The target was an HTH araC/xylS-type domain-containing protein from Flavobacteriaceae.

Target sequence: MFGQWKKVKYTCALMKIETKEDASGKIYGRFMKLLDEQFPVHDIYSLPVERRPSEYAKELHIHVNHLNRVVKKHLGKTTTQVISERVLEESKRLLENTPYSIIEISIVLGFSEPSHFSYFFKKRAGSSPVFYREVKNKKDSWI

Starting nanobody (VHH), numbered sequentially along the chain: DVQLQASGGGSVQAGGSLRLSCVASQNIANMRAVGWYRQVPGSQRERVALIAGSYIFYAGSVEGRFTISRDNAKNSIYLQMNNLKPEDSAVYYCRASNFRSYWGQGTQVTVSS

Modelled complex:
Amino acid sequence: MFGQWKKVKYTCALMKIETKEDASGKIYGRFMKLLDEQFPVHDIYSLPVERRPSEYAKELHIHVNHLNRVVKKHLGKTTTQVISERVLEESKRLLENTPYSIIEISIVLGFSEPSHFSYFFKKRAGSSPVFYREVKNKKDSWI
Amino acid sequence: DVQLQASGGGSVQAGGSLRLSCVASQNIANMRAVGWYRQVPGSQRERVALIAGSYIFYAGSVEGRFTISRDNAKNSIYLQMNNLKPEDSAVYYCRASNFRSYWGQGTQVTVSS
């Protein structure tokens, strides 16, 4: 009885350690692939970017809490922060390099309302999307 | 996997109407986007209408004439097509997408002058 219990417990501990580390790195890599494959946005008819961590977790067949732990372990950031950083980067690229309206940009970047996009952008970039684009266009014309 | 079955196509005179239906084998309420596409032989498939979150898109050529809708209780996506023109003739495909896309088999729409 004790021998079987001890063997089972020891085997489970080893499997947990190895499985956790392999699974963590594998989950992280799969998450980053799901995220990165949505970019760059090629046109206004692209599928809207997924911004909800729970939908990434569903695709990975894990609970969102597990995804959050994995992302925190590898990047020191929340899943939402990682997604938001990539969305902000793409926001700037679209504002600088395309004629798309603020409404069109908000849609392809997965915002439910244009005002939510404008708030998101201003909070992180320091200015409204309209003003950001205006300044960038003005700087280019001064050359 | 999600399976989509499109129906409601047919032949109609210019100025007429058709209603396309697409029934999903599973719940599609949480899909990132649902829509209708069309293809003429020898051309690329083009987007006709899309529902994504609270937004609805229409191709410029169909805006004001076509209406996309969904009924989550029936796992269905619809396309009401009014004031049809010969250039609307195509095979129409429904699509539902999350990180992957699922396509219906297509339904032929033919609009005669």

All structures and effects on binding were computed rather than measured, so they may be mistaken.

The first design changed the binder's phenylalanine 99 to aspartate in CDR3. The phenyl ring had rested against the target's Leu34, Glu50, Tyr56 and Glu59. Predicted affinity was far lower than for the starting nanobody. The variant could not be placed reliably on the target, but it probably suffered both from losing the ring and from bringing a negative charge near the glutamates.

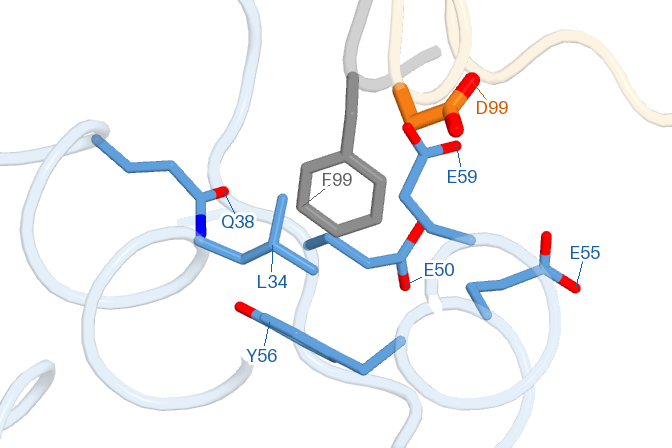
Phenylalanine 99 to aspartate, overlaid on the earlier pose, with the old side chain gray, the new one orange and target residues, including Leu34, Glu50 and Tyr56, blue. Dashes in these pictures mark polar contacts in a single prediction; the text goes by what most predictions agree on, which may be fewer bonds.

The next design combined tyrosine 55 to methionine in CDR2 with phenylalanine 99 to alanine. Tyr55 had hydrogen-bonded to the target's Ser106 and the backbone of Glu113, and also touched Ile107, Ser112 and Pro114; Phe99 had filled the site by Leu34 and Tyr56. This pair was predicted to bind far worse. No dependable pose emerged, and the cost could not be divided between the two lost rings.

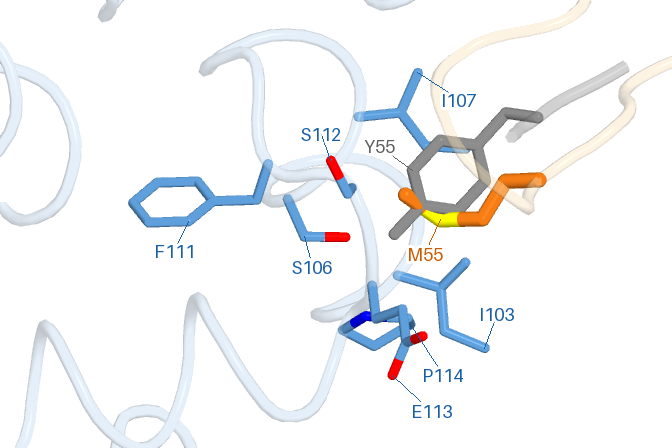
Tyrosine 55 to methionine, beside the target's Ser106, Ile107 and Pro114.

Again from the starting nanobody, phenylalanine 99 to tyrosine added a hydroxyl to the ring lying against the target's Leu34 and Tyr56. The mutation was predicted to destabilize the complex greatly. The pose was too uncertain to give contacts, though the site may have had little tolerance for a polar tip.

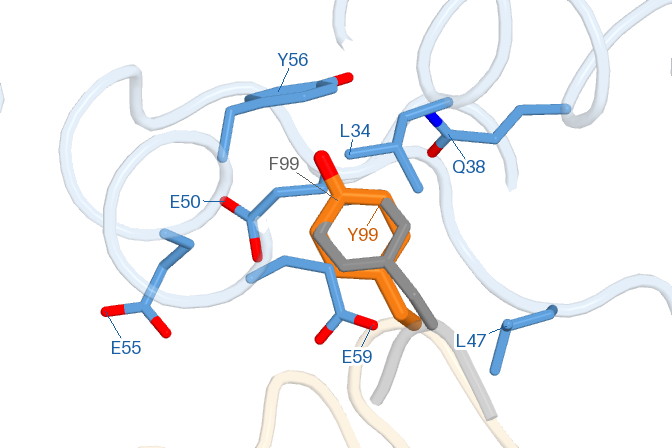
Phenylalanine 99 to tyrosine, with the target's Leu34, Glu50, Tyr56 and Glu59.

Asparagine 30 to leucine in CDR1 came together with serine 54 to lysine in CDR2. Asn30 had only grazed the target's Arg52, Glu55 and Lys58, while Ser54 had hydrogen-bonded to the backbone of the target's Ser112. The design was expected to be a weaker binder than the start. Lys54 kept that bond, and Leu30 found no lasting partner. Leucine may have suited its charged surroundings poorly, but neither mutation was tested alone.

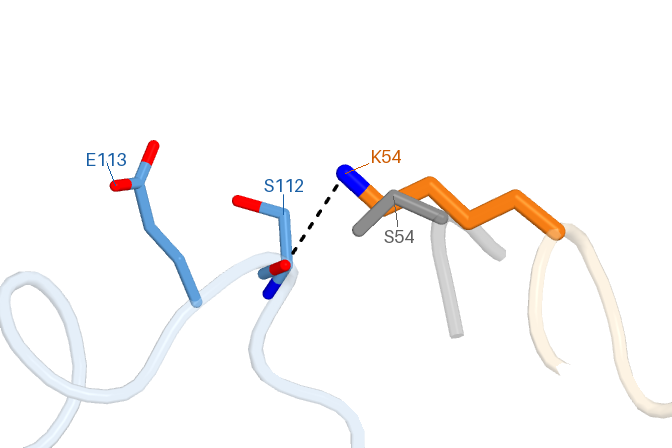
Serine 54 to lysine, near the target's Ser112 and Glu113.

In CDR3, asparagine 98 to serine shortened a side chain that had just brushed the target's Leu47. The modelled interface improved, and this became the best design so far. Ser98 touched Leu47 equally lightly, so the contacts did not explain the gain.

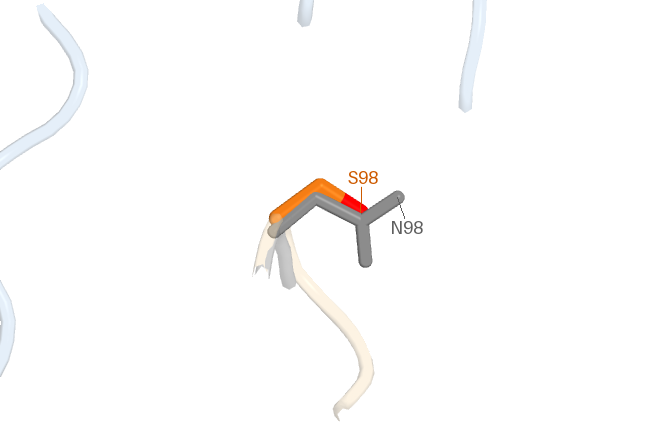
Asparagine 98 to serine, with no target residue near enough to show.

With Ser98 carried forward, asparagine 30 to serine was paired with serine 54 to asparagine. Asn30's backbone now hydrogen-bonded to the target's Arg52, and Ser54 to the backbone of the target's Ser112. Predicted affinity was about the same, and the pair was not kept. Both bonds survived, which suggested that other small polar residues could serve here.

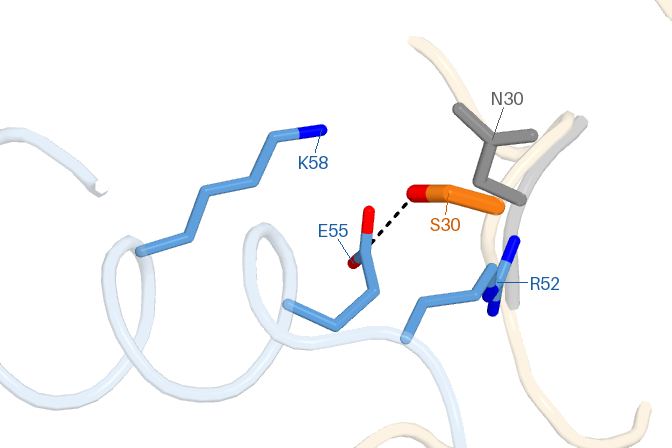
Asparagine 30 to serine, facing the target's Arg52, Glu55 and Lys58.

Tyrosine 55 to lysine replaced a ring that, in the best design so far, leaned on the target's Ile107. This variant was predicted to bind far worse. Lys55 still reached Ile107, but a flexible, charged side chain was probably a poor partner for that hydrophobic residue.

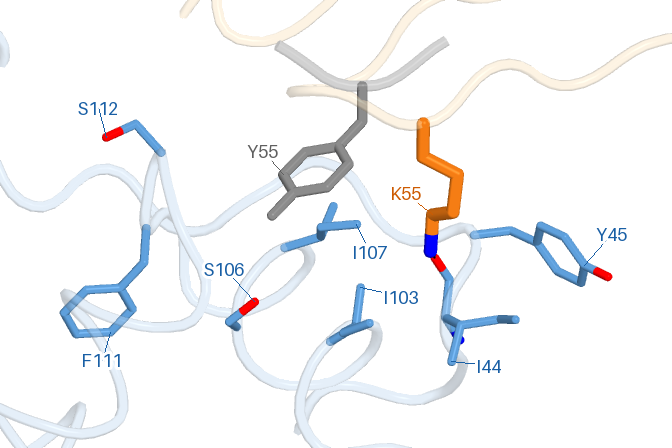
Tyrosine 55 to lysine, with the target's Ile103, Ser106 and Ile107.

Glycine 53 to leucine added a side chain at a CDR2 position that had made no consistent contact with the target. Predicted affinity was much higher, and Leu53 joined Ser98 in the best design so far. The leucine settled against the target's Pro48, Gly110 and Phe111. In CDR1, Asn30 gained contact with the target's Glu55, while Arg32 met Pro48 and recovered the salt bridge to Glu50 seen in the starting model. Leucine likely filled a vacant, largely nonpolar space and steadied the neighbouring loop.

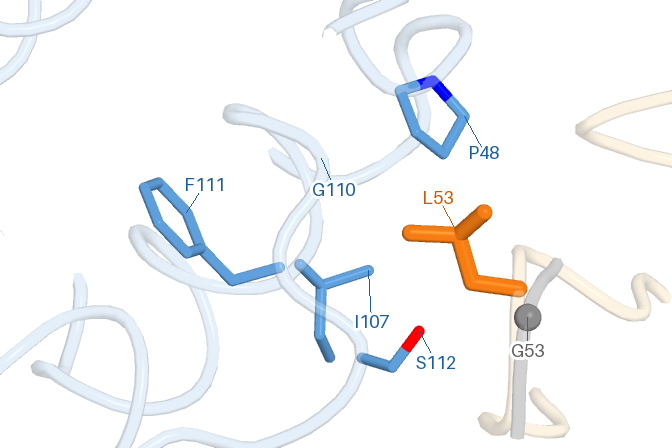
Glycine 53 to leucine, among the target's Pro48, Gly110 and Phe111.

Arginine 32 to histidine altered CDR1. Besides its salt bridge to the target's Glu50, Arg32 had lain along Leu47 and Pro48 and hydrogen-bonded to Gln38 and the Pro48 backbone. The modelled interface deteriorated sharply. His32 hydrogen-bonded to Glu50 and the Pro48 backbone but lost the salt bridge, Gln38 and Leu47. A bond gained between the binder's framework Arg47 and the backbone of the target's Tyr45 did not compensate. The site appeared to need arginine's reach and charge.

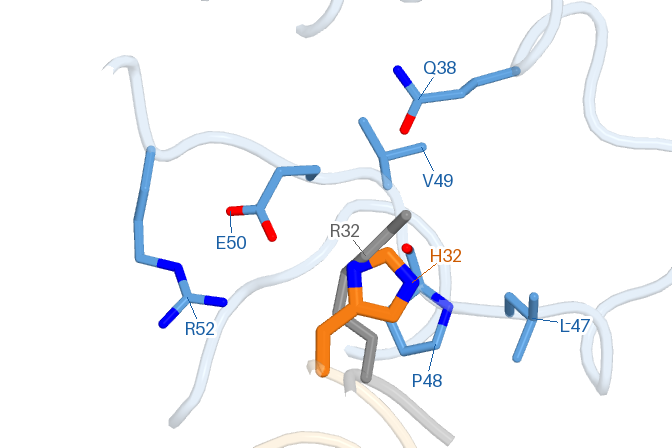
Arginine 32 to histidine, with the target's Gln38, Leu47, Pro48 and Glu50.

Phenylalanine 99 to tyrosine was then tried with Leu53 and Ser98 present, where Phe99 still touched the target's Leu34, Glu50, Tyr56 and Glu59. The result was expected to be a much weaker binder. Tyr99 kept those neighbours and added Gln38, while the binder's Asn30 lost its packing against the target's Glu55. Accommodating the hydroxyl may have cost it its contact with water or nudged the binder out of position.

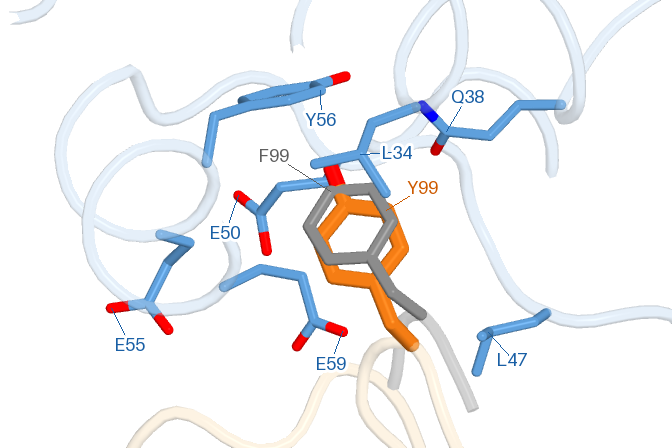
Phenylalanine 99 to tyrosine, among the target's Leu34, Gln38, Tyr56 and Glu59.

Another design joined alanine 33 to leucine in CDR1 with serine 98 to asparagine, a return to the starting residue. Ala33 had skimmed the target's Leu47 and Pro48, and Ser98 had skimmed Leu47. Together they were predicted to stabilize the complex, and both were carried forward with Leu53. Leu33 made firmer contact with Leu47, while Asn98 remained peripheral. The binder's Arg32 also reached the target's Val49, and Asn30 lost its backbone bond to the target's Arg52. Added hydrophobic contact was a plausible reason, although the effect of Leu33 was never isolated.

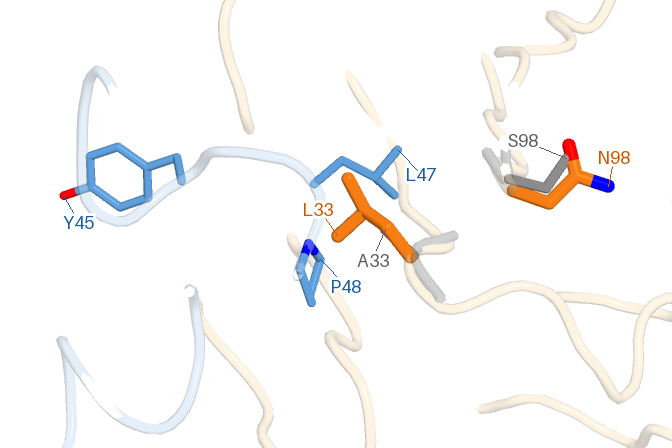
Alanine 33 to leucine and serine 98 to asparagine, with the target's Tyr45, Leu47 and Pro48.

Leucine 53 to isoleucine moved the branch point of the side chain lying against the target's Pro48, Gly110 and Phe111. Predicted binding hardly changed, and leucine stayed. Ile53 kept Pro48 and Gly110 and traded Phe111 for Ser112, suggesting that size and hydrophobicity mattered more than exact shape.

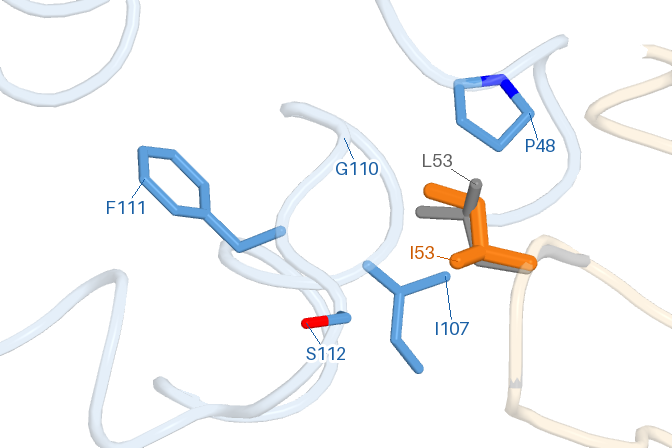
Leucine 53 to isoleucine, beside the target's Pro48, Gly110, Phe111 and Ser112.

Phenylalanine 99 to glycine removed the side chain held among the target's Leu34, Glu50, Tyr56 and Glu59. A large drop in predicted affinity followed. Gly99 only grazed the target's Leu47, the binder's Ser97 left Leu47, and its Arg100 lost a salt bridge to Glu59. Asn98 gained a hydrogen bond to the target's Glu55, but Arg32 came close to the like charge of the target's Arg52. The ring had probably anchored the surrounding CDR3 residues.

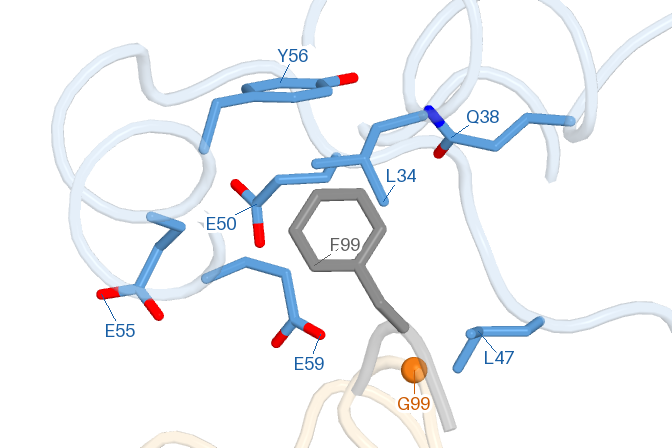
Phenylalanine 99 to glycine, with the target's Leu34, Leu47, Tyr56 and Glu59.

Leucine 53 to tyrosine put a ring where leucine had met the target's Pro48, Gly110 and Phe111. The modelled interface deteriorated. Tyr53 retained Pro48 and Gly110, but the binder's Asn30 lost a hydrogen bond to the target's Glu55, and Arg32 no longer lay against Pro48 and Val49. The larger side chain may have crowded CDR1 out of place.

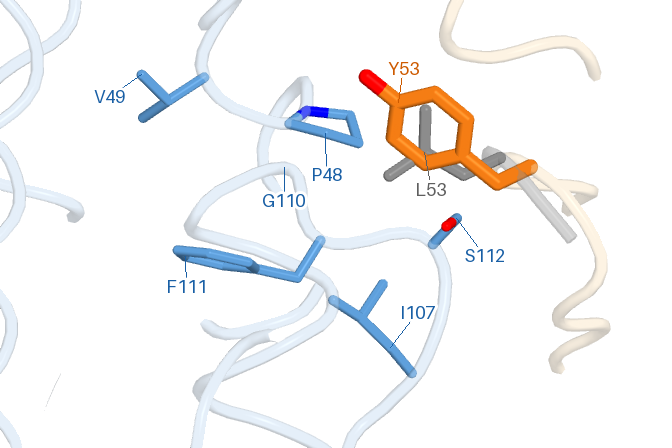
Leucine 53 to tyrosine, near the target's Pro48, Val49 and Gly110.

Leucine 53 to alanine trimmed the same side chain, with the same target partners, to a methyl group. This design was predicted to bind worse. Ala53 touched only the target's Ser112, although the binder's Asn30 regained its backbone bond to the target's Arg52. Alanine was probably too short to span the space between Pro48 and Gly110.

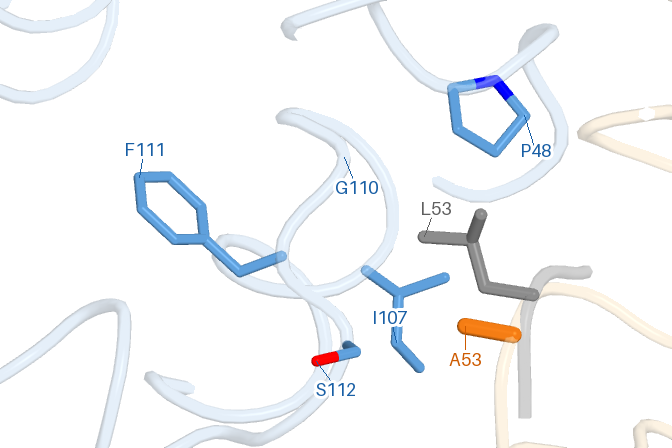
Leucine 53 to alanine, with the target's Pro48, Gly110 and Ser112.

Farther along CDR2, phenylalanine 57 to tyrosine modified a ring in glancing contact with the target's Tyr45. The variant was expected to bind about as well as the best design so far and was not kept. Tyr57 rested against Tyr45 and hydrogen-bonded to the backbone of the target's Ile44, a bond that may merely have replaced one with water.

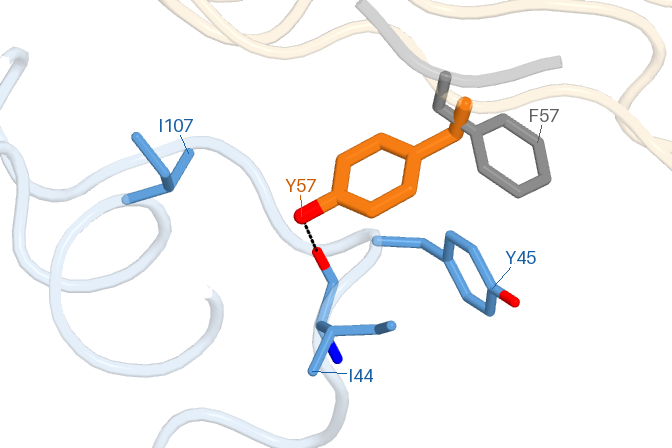
Phenylalanine 57 to tyrosine, beside the target's Ile44, Tyr45 and Ile107.

Phenylalanine 57 to arginine was combined with serine 97 to tyrosine in CDR3. Phe57 had brushed the target's Tyr45, and Ser97 had sat against its Leu47. The pair was predicted to destabilize the complex. Arg57 met the target's Ile44 and Tyr45 and formed a salt bridge with Glu104, while Tyr97 stayed on Leu47. The binder's Arg32 gained a hydrogen bond to the target's Gln38 but approached its Arg52. That repulsion or the added bulk may have outweighed the new contacts, and neither mutation could be singled out.

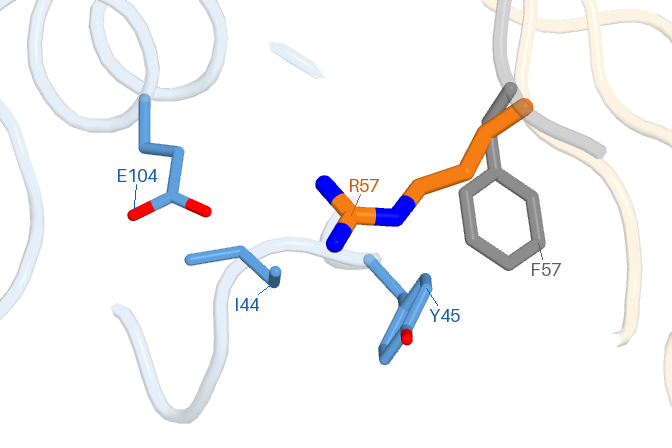
Phenylalanine 57 to arginine, with the target's Ile44, Tyr45 and Glu104.

Tyrosine 55 to valine replaced a residue that now touched the target's Ile107, Ser112 and Pro114 and hydrogen-bonded to the Ser112 backbone. Predicted affinity was essentially unchanged, and tyrosine stayed. Val55 contacted only Ile107, and the binder's Leu53 lost contact with the target's Phe111. Taken with the lysine result, this suggested that an uncharged, hydrophobic partner for Ile107 mattered more than the ring itself.

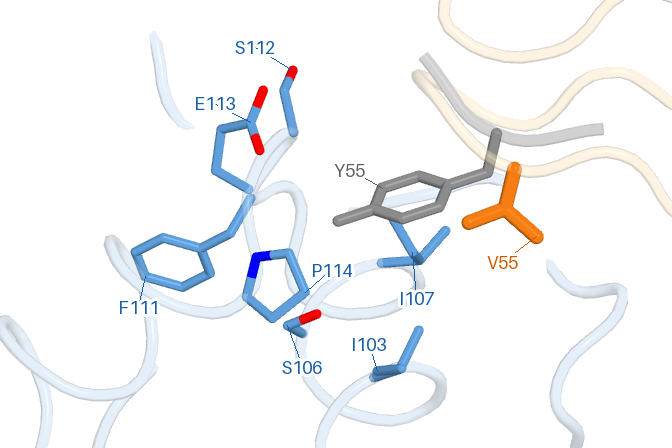
Tyrosine 55 to valine, near the target's Ile107, Ser112 and Pro114.

The best design overall differed from the start by alanine 33 to leucine and glycine 53 to leucine. It was predicted to bind far better than the starting nanobody, and its interface was modelled with confidence.

Final sequence: DVQLQASGGGSVQAGGSLRLSCVASQNIANMRLVGWYRQVPGSQRERVALIALSYIFYAGSVEGRFTISRDNAKNSIYLQMNNLKPEDSAVYYCRASNFRSYWGQGTQVTVSS

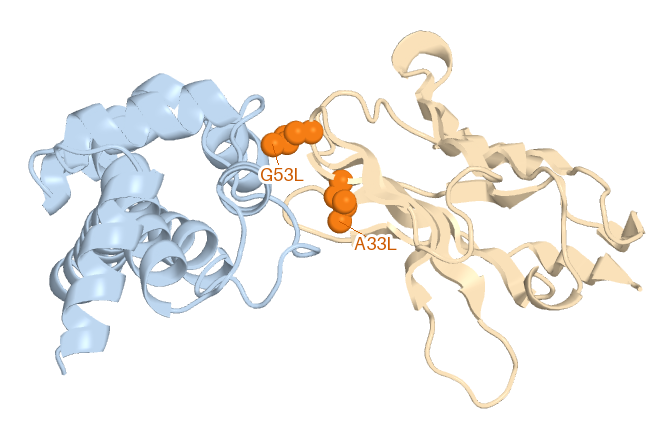
The whole final complex, with the target pale blue, the binder pale orange and the changed side chains, Leu33 and Leu53, as orange spheres.

The predictions favored a binder anchored by Phe99 against the target's Leu34, Glu50, Tyr56 and Glu59, and by a long, positive Arg32 paired with Glu50. They also favored leucine or isoleucine at binder position 53, against the target's Pro48 and Gly110, and tyrosine or valine at 55, against its Ile107. Leu33 on the target's Leu47 belonged to a favorable pair of mutations. Binder positions 30 and 54 accepted small polar residues, and 57 accepted phenylalanine or tyrosine. The predictions argued against every replacement tried for Phe99, even tyrosine, and against histidine at 32, lysine at 55, and either a tiny residue or a bulky tyrosine at 53.